Interviewer: What surface does this minibinder cover on its target, a DNA polymerase Y-family little finger domain-containing protein?

Designer: A mostly helical face, bordered by loops and a short stretch of strand. The structures and the changes in binding discussed here all come from a computer model assessing predicted interfaces, not from measurement.

Interviewer: The target sequence is: MSDTSLLIELNQMIDYYISRNGYRPTRILLGYKSYTALMQDQHFAQDVINSALDPNKRKYKKLKIKVTKDDHQLELE

The starting binder, 87 residues long, is: SAAEQRELRRLKRKYLKIDSRLEAMLHGMLKNLPLSREKRQEARDLIAIVQEMKGMIRRAKTAKQVRIQAVTVDDVAEVFLKKILSD

Backbone model:
Amino acid sequence: MSDTSLLIELNQMIDYYISRNGYRPTRILLGYKSYTALMQDQHFAQDVINSALDPNKRKYKKLKIKVTKDDHQLELE
Amino acid sequence: SAAEQRELRRLKRKYLKIDSRLEAMLHGMLKNLPLSREKRQEARDLIAIVQEMKGMIRRAKTAKQVRIQAVTVDDVAEVFLKKILSD
């Protein structure tokens, strides 16, 4: 899946999550390959880098990111 | 511009060197430490990831791209190193 397609899917998942549940997800779970791919998208990367200086506090659209060892995990909690 | 290209090459050398030191450390751990089978696989996986990231740095066209890729390596390495170095 291309970097742009993956970001579009993530944004669609966030929108669907809010629509279905009526509240925002707590965090985004990203497998390390998914995170690496998303960081190639400059919009995603800029948002993440600007969100915090501490690598353990990085966010996308103010949602916490947890990078995991599962290769391609792309989930919302 | 020529100045931008010199800065790009400087940043690539800097971050490629840092990544190569991480790679050397991981190879040293595999050689010198009695790692469990799981931890050995984690170290091998991280070596492969670092090698791929070095390729991304080499292909980067701007200093911004190099810095983004350096952040990515750090964040991913943290996940794997935490497991490798745990008790």
């Amino acid at each position: 899946m291309s970097d742009t397609s993956l970001l579009i899917e993530l944004n669609q998942m966030i929108d669907y999550y809010i629509s279905r549940n009526g509240y925002r997800p707590t965090r985004i779970l990203l497998g390390y390959k998914s995170y690496t791919a998303l960081m190639q998208d400059q919009h995603f990367a800029q948002d993440v880098i600007n969100s915090a200086l501490d690598p353990n506090k990085r966010k996308y659209k103010k949602l916490k990111i947890k990078v995991t060892k599962d290769d391609h995990q792309l989930e919302l909690e | 511009s020529a100045a931008e290209q010199r800065e790009l090459r400087r940043l690539k050398r800097k971050y490629l060197k840092i990544d190569s030191r991480l790679e050397a450390m991981l190879h040293g751990m595999l050689k010198n430490l009695p790692l469990s089978r799981e931890k050995r696989q984690e170290a091998r996986d991280l070596i492969a990831i670092v090698q791929e990231m070095k390729g991304m740095i080499r292909r980067a066209k701007t200093a911004k791209q190099v810095r983004i890729q350096a952040v990515t390596v750090d964040d991913v390495a943290e996940v794997f190193l935490k497991k490798i170095l745990s008790d």

What happens with I to D at position 49, in the binder's second helix, together with D to L at position 75, in its third?

Designer: The starting binder has no reliable placement on the target, so neither original residue has contacts to report. The mutant scores below this parent, meaning the best design so far. Its own placement is also uncertain, which leaves the cause open.

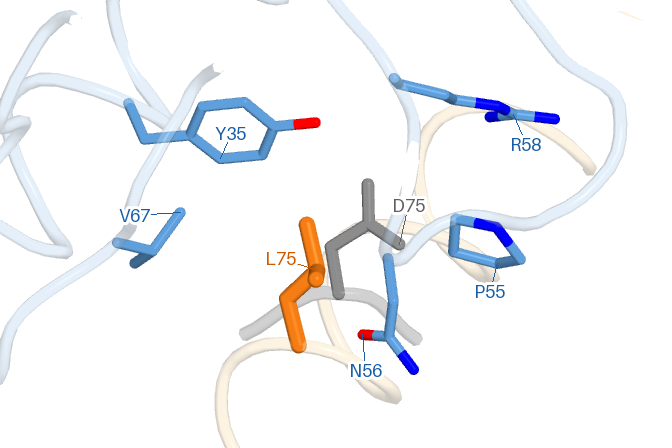
D to L at binder position 75, with the old side chain gray, the new one orange, and target Y35, P55, N56, R58 and V67 blue. Throughout, dashed lines are the polar contacts of just the one model drawn; the text follows the consensus of the predictions, so the two can differ.

Interviewer: How about M to Q at position 56, in the second helix, with D to Q at position 75?

Designer: The modelled interface deteriorates. Neutral amides replace a hydrophobic side chain and an acid, but without a trustworthy pose I can't say which matters.

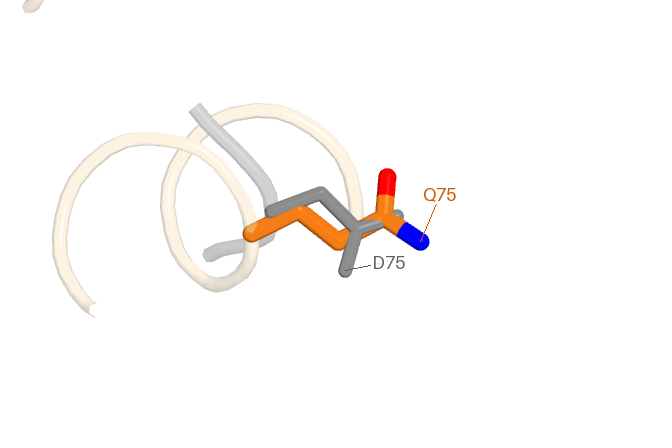
D to Q at binder position 75, with the old binder laid onto the new pose and no target residue near enough to draw.

Interviewer: And F to Y at position 80, in the third helix?

Designer: That scores below the parent. The only addition is a hydroxyl on the ring, so it seems unwelcome, though its surroundings are unresolved.

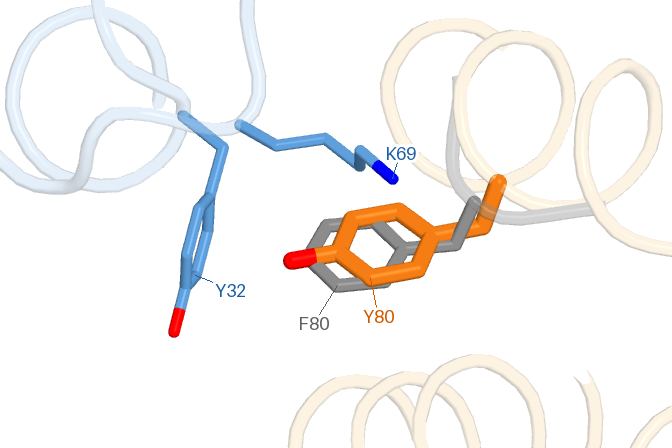
F to Y at binder position 80, with target Y32 and K69.

Interviewer: What about I to V at position 68 with V to T at position 76, both in that helix?

Designer: The modelled interface deteriorates, and the pose stays unsettled. Both substitutions remove nonpolar surface, but I can't tie that to a particular contact.

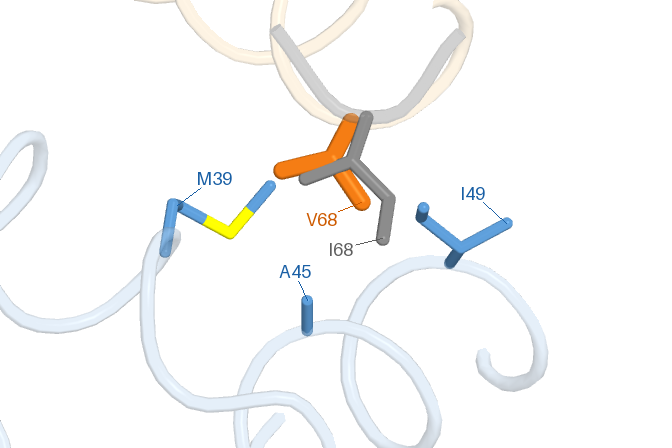
I to V at binder position 68, with target M39, A45 and I49.

Interviewer: Suppose we take E to D at position 42, in the second helix, and V to L at position 79, in the third.

Designer: This mutant scores below the parent. An acid gets shorter and a hydrophobic side chain longer, with no dependable structure to explain the result.

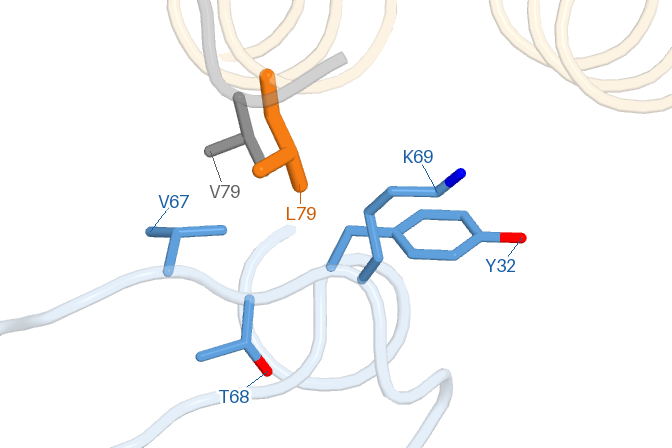
V to L at binder position 79, with target Y32, V67, T68 and K69.

Interviewer: What if V to L at position 79 comes with I to L at position 68?

Designer: The modelled interface deteriorates here too. Both positions stay hydrophobic while their branching changes, and the binder still finds no definite seat.

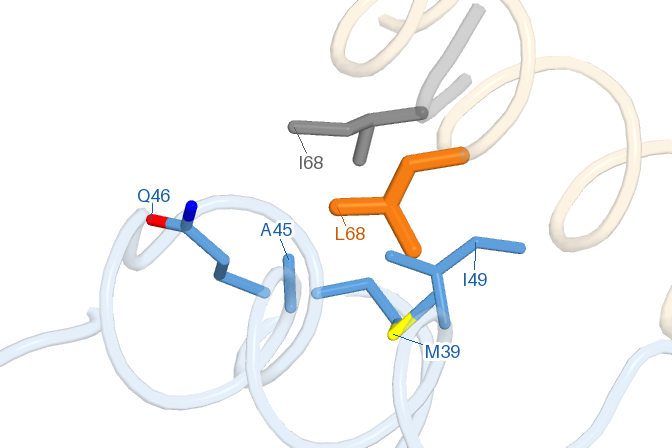
I to L at binder position 68, with target M39, A45, Q46 and I49.

Interviewer: How do Q to T at position 65 and D to E at position 75 fare, both in the third helix?

Designer: They score below the parent, which remains the starting design. Glutamate keeps the negative charge on a longer arm, but the placement is too uncertain to assign blame.

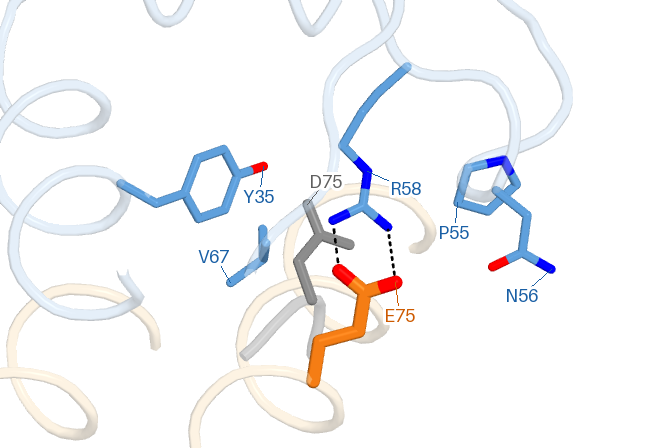
D to E at binder position 75, with target Y35, P55, N56, R58 and V67.

Interviewer: And K to F at position 64, also in the third helix?

Designer: The lysine has no contacts I can trust. With phenylalanine, the modelled interface improves greatly, and this mutant becomes the parent. The binder now takes a well-defined pose, with its F64 against target Q46 and I49. Replacing a flexible, charged side chain with a nonpolar ring probably lets it cover that hydrophobic isoleucine and anchor the helix.

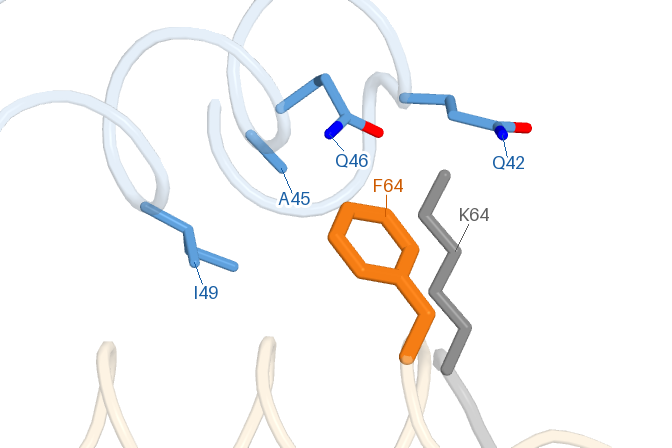
K to F at binder position 64, with target Q42, A45, Q46 and I49.

Interviewer: From that parent, what about F to Y at position 64 with V to N at position 79?

Designer: Binder F64 rests on target Q46 and I49, while binder V79 lies against target V67, T68 and K69. The mutant scores far below the parent, and the pose becomes unreliable. Both substitutions put polar groups into packed spots, where shedding water may be costly. Either could be responsible.

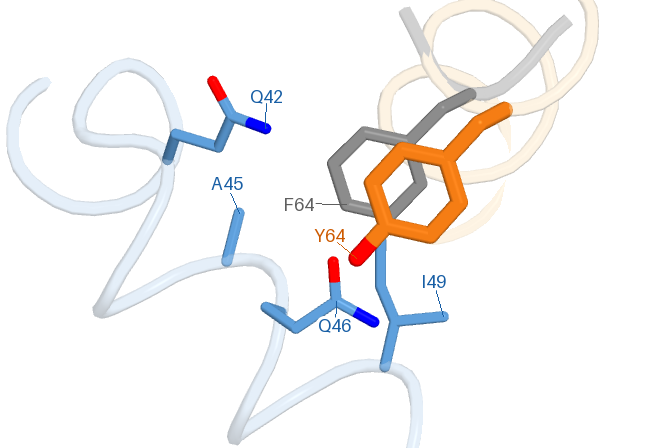
F to Y at binder position 64, with the mutant laid onto the parent's pose beside target Q42, A45, Q46 and I49.

Interviewer: What comes of E to D at position 42 with D to P at position 75?

Designer: Binder E42 forms a salt bridge with target K69. Binder D75 hydrogen-bonds to target Y35, touches target P55 and pairs with the charge of target R58. The modelled interface deteriorates. The shorter acid keeps its bridge, while proline touches target Y35, R58 and V67 without aspartate's polar bonds. The backbone of binder V71 gains a hydrogen bond to target Y35, and binder Q69 loses one to target Q40. The lost bonds and proline's tendency to strain a helix are plausible causes, though the two substitutions aren't separated.

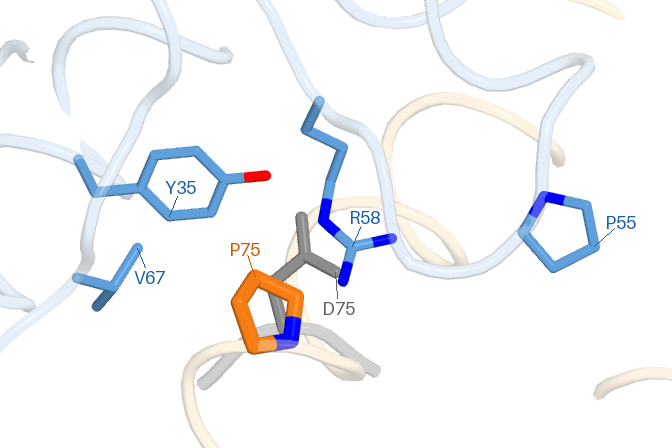
D to P at binder position 75, with target Y35, P55, R58 and V67.

Interviewer: And M to Y at position 56 with F to Y at position 80?

Designer: The methionine only grazes target Q40, and the phenylalanine sits against target Y32 and K69. This pair scores far below the parent. Binder Y56 makes no lasting contact, and binder Y80 keeps target K69 but loses Y32. Binder M53 gains contact with target T36, yet binder K83 comes close to target K69. Lost aromatic packing and repulsion between the lysines may both contribute.

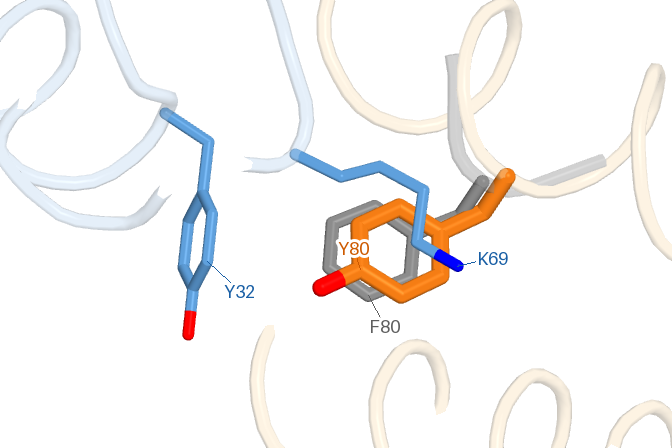
F to Y at binder position 80, with target Y32 and K69.

Interviewer: How about T to M at position 72 and V to M at position 79?

Designer: In the parent, these third-helix residues meet target T36 and the target's V67 to K69 stretch, respectively. The modelled interface deteriorates sharply, leaving no credible pose. One or both methionines may be too long for places where the helix lies close to the target.

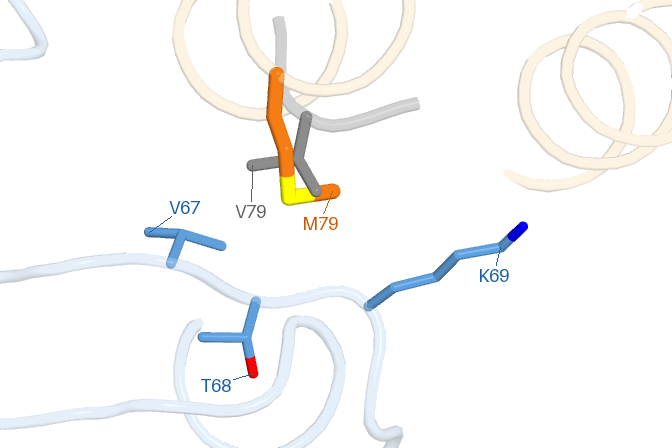
V to M at binder position 79, with target V67, T68 and K69.

Interviewer: What about D to M at position 75 with F to Y at position 80?

Designer: The aspartate bonds to target Y35 and R58, and the phenylalanine leans on target Y32 and K69. The mutant falls far below the parent and has no settled placement. Methionine cannot replace the salt bridge, but this tyrosine is also unfavorable alone in the starting design, so both are suspects.

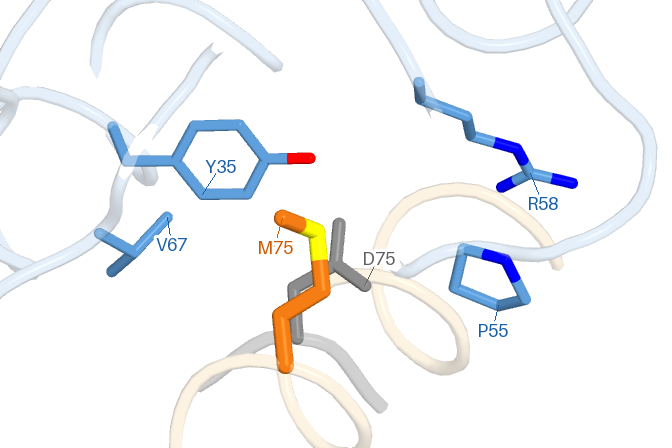
D to M at binder position 75, with target Y35, P55, R58 and V67.

Interviewer: What does F to H at position 64 do?

Designer: It replaces the ring covering target Q46 and I49, and the modelled interface deteriorates severely. The pose is no longer clear. Histidine is smaller and more polar, which suggests this patch needs a broad hydrophobic face and that aromaticity is not enough.

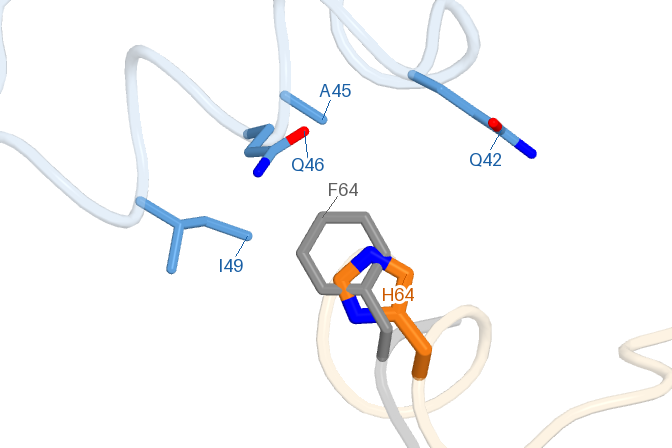
F to H at binder position 64, with target Q42, A45, Q46 and I49.

Interviewer: And D to F at position 75 on its own?

Designer: That aspartate sits among target Y35, P55 and R58. The mutant scores far below the parent, with no convincing pose. Here the substitution is isolated, so the position clearly matters. Phenylalanine offers neither the hydrogen bond nor the charge, and its bulk probably crowds the site.

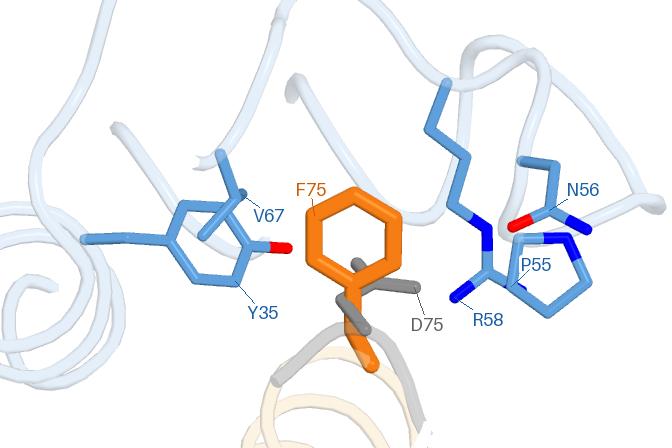
D to F at binder position 75, with target Y35, P55, N56, R58 and V67.

Interviewer: How does E to D at position 42 fare with I to F at position 49?

Designer: The glutamate pairs with target K69, and the binder's isoleucine touches target Y32. The modelled interface improves markedly, so both substitutions join F64 in the parent. Binder D42 keeps the salt bridge, and binder F49 spans target Y32 and T36. Elsewhere, binder E38 gains a bridge to target K69, binder M53 meets target T36, and binder T72 meets target Y35, while binder V79 loses target K69. The larger ring plausibly fills space against the target helix, although the shorter acid may share the credit.

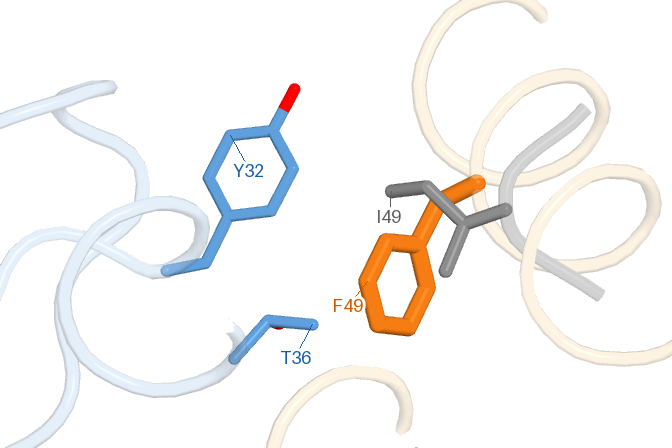
I to F at binder position 49, with target Y32 and T36.

Interviewer: What about I to A at position 68 with K to A at position 83, both in the third helix?

Designer: The isoleucine contacts target M39 and A45, and the lysine lies against target K69. This mutant scores above the parent and replaces it. Binder A68 just brushes target M39, A45 and I49, binder A83 still touches target K69, and binder Q69 loses its hydrogen bond to target Q40. The contacts alone don't explain the gain. Removing a positive charge beside the target's lysine may help, as may alanine's preference for helices.

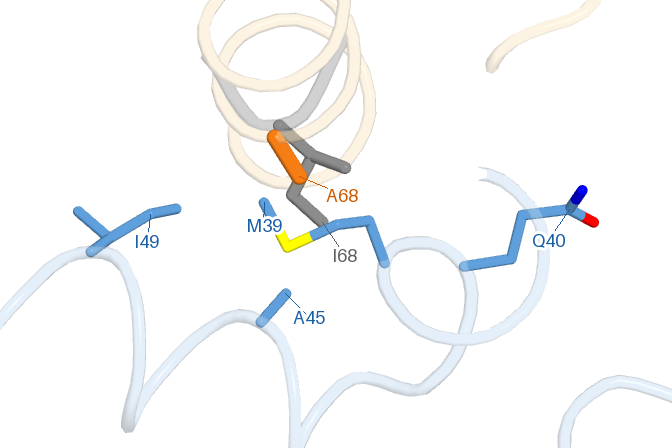
I to A at binder position 68, with target M39, Q40, A45 and I49.

Interviewer: And V to Y at position 76?

Designer: The valine nestles against target Y32. With tyrosine, the modelled interface deteriorates steeply and the binder's placement becomes doubtful. There is probably too little room for such a large ring.

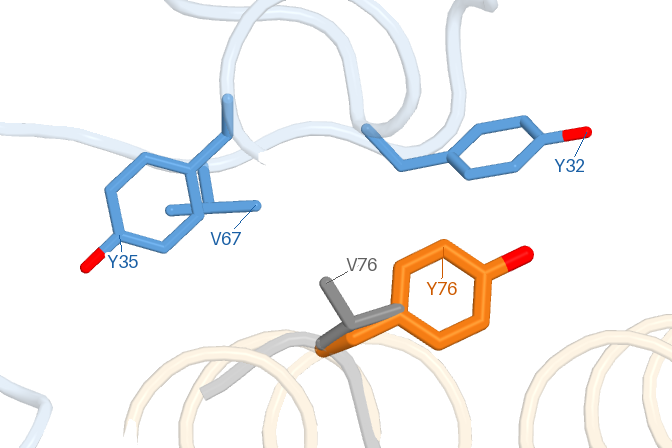
V to Y at binder position 76, with target Y32, Y35 and V67.

Interviewer: What happens with R to S at position 37 and F to H at position 49, both in the second helix?

Designer: The arginine has no consistent partner on the target, and the phenylalanine covers target Y32 and T36. The mutant scores about level with the parent, which is kept. Serine likewise makes no persistent contact, and histidine covers the same two residues as phenylalanine. A flat ring may matter more here than strong hydrophobicity.

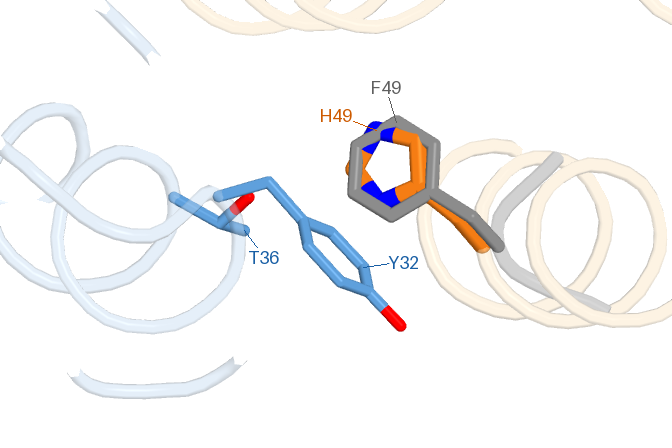
F to H at binder position 49, with target Y32 and T36.

Interviewer: Which design comes out best overall?

Designer: The one carrying E to D at position 42, I to F at position 49, K to F at position 64, I to A at position 68 and K to A at position 83. It scores far above the start, and its interface is predicted with confidence.

Its sequence is: SAAEQRELRRLKRKYLKIDSRLEAMLHGMLKNLPLSREKRQDARDLIAFVQEMKGMIRRAKTAFQVRAQAVTVDDVAEVFLKAILSD

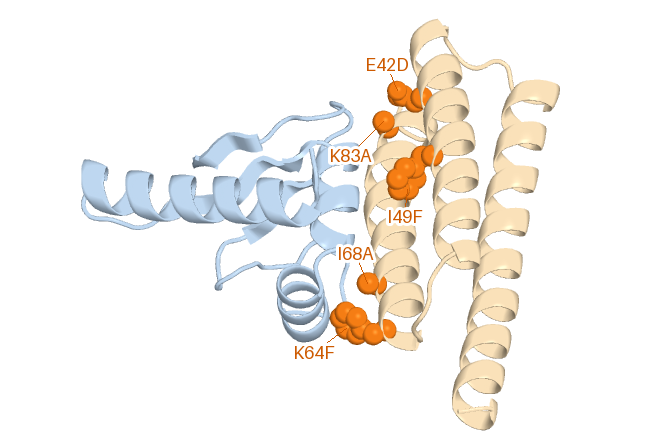
The whole final complex, with the target pale blue, the binder pale orange and the side chains that differ from the start as orange spheres.

Interviewer: So what does this target want from a binder?

Designer: The predictions favor a third helix with phenylalanine at position 64, over target Q42, A45, Q46 and I49, and aspartate at position 75, bonding to target Y35 and R58. Single substitutions support both choices. Along that helix they favor compact side chains: threonine at 72 against target Y35 and T36, valine at 76 against target Y32, and valine at 79 on the target's strand. Phenylalanine at 80 reaches target Y32 and K69.

From the second helix, they favor a ring at position 49 across target Y32 and T36, either phenylalanine or histidine, with an acid at 42 facing target K69. Alanines at 68 and 83 also do well, though all these preferences rest on paired substitutions.

The predictions argue against charged or polar side chains at 64, replacing the aspartate at 75, a bulky ring at 76 and an added hydroxyl at 80. Less directly, they discourage longer side chains at 72 and 79, and positive charge beside target K69.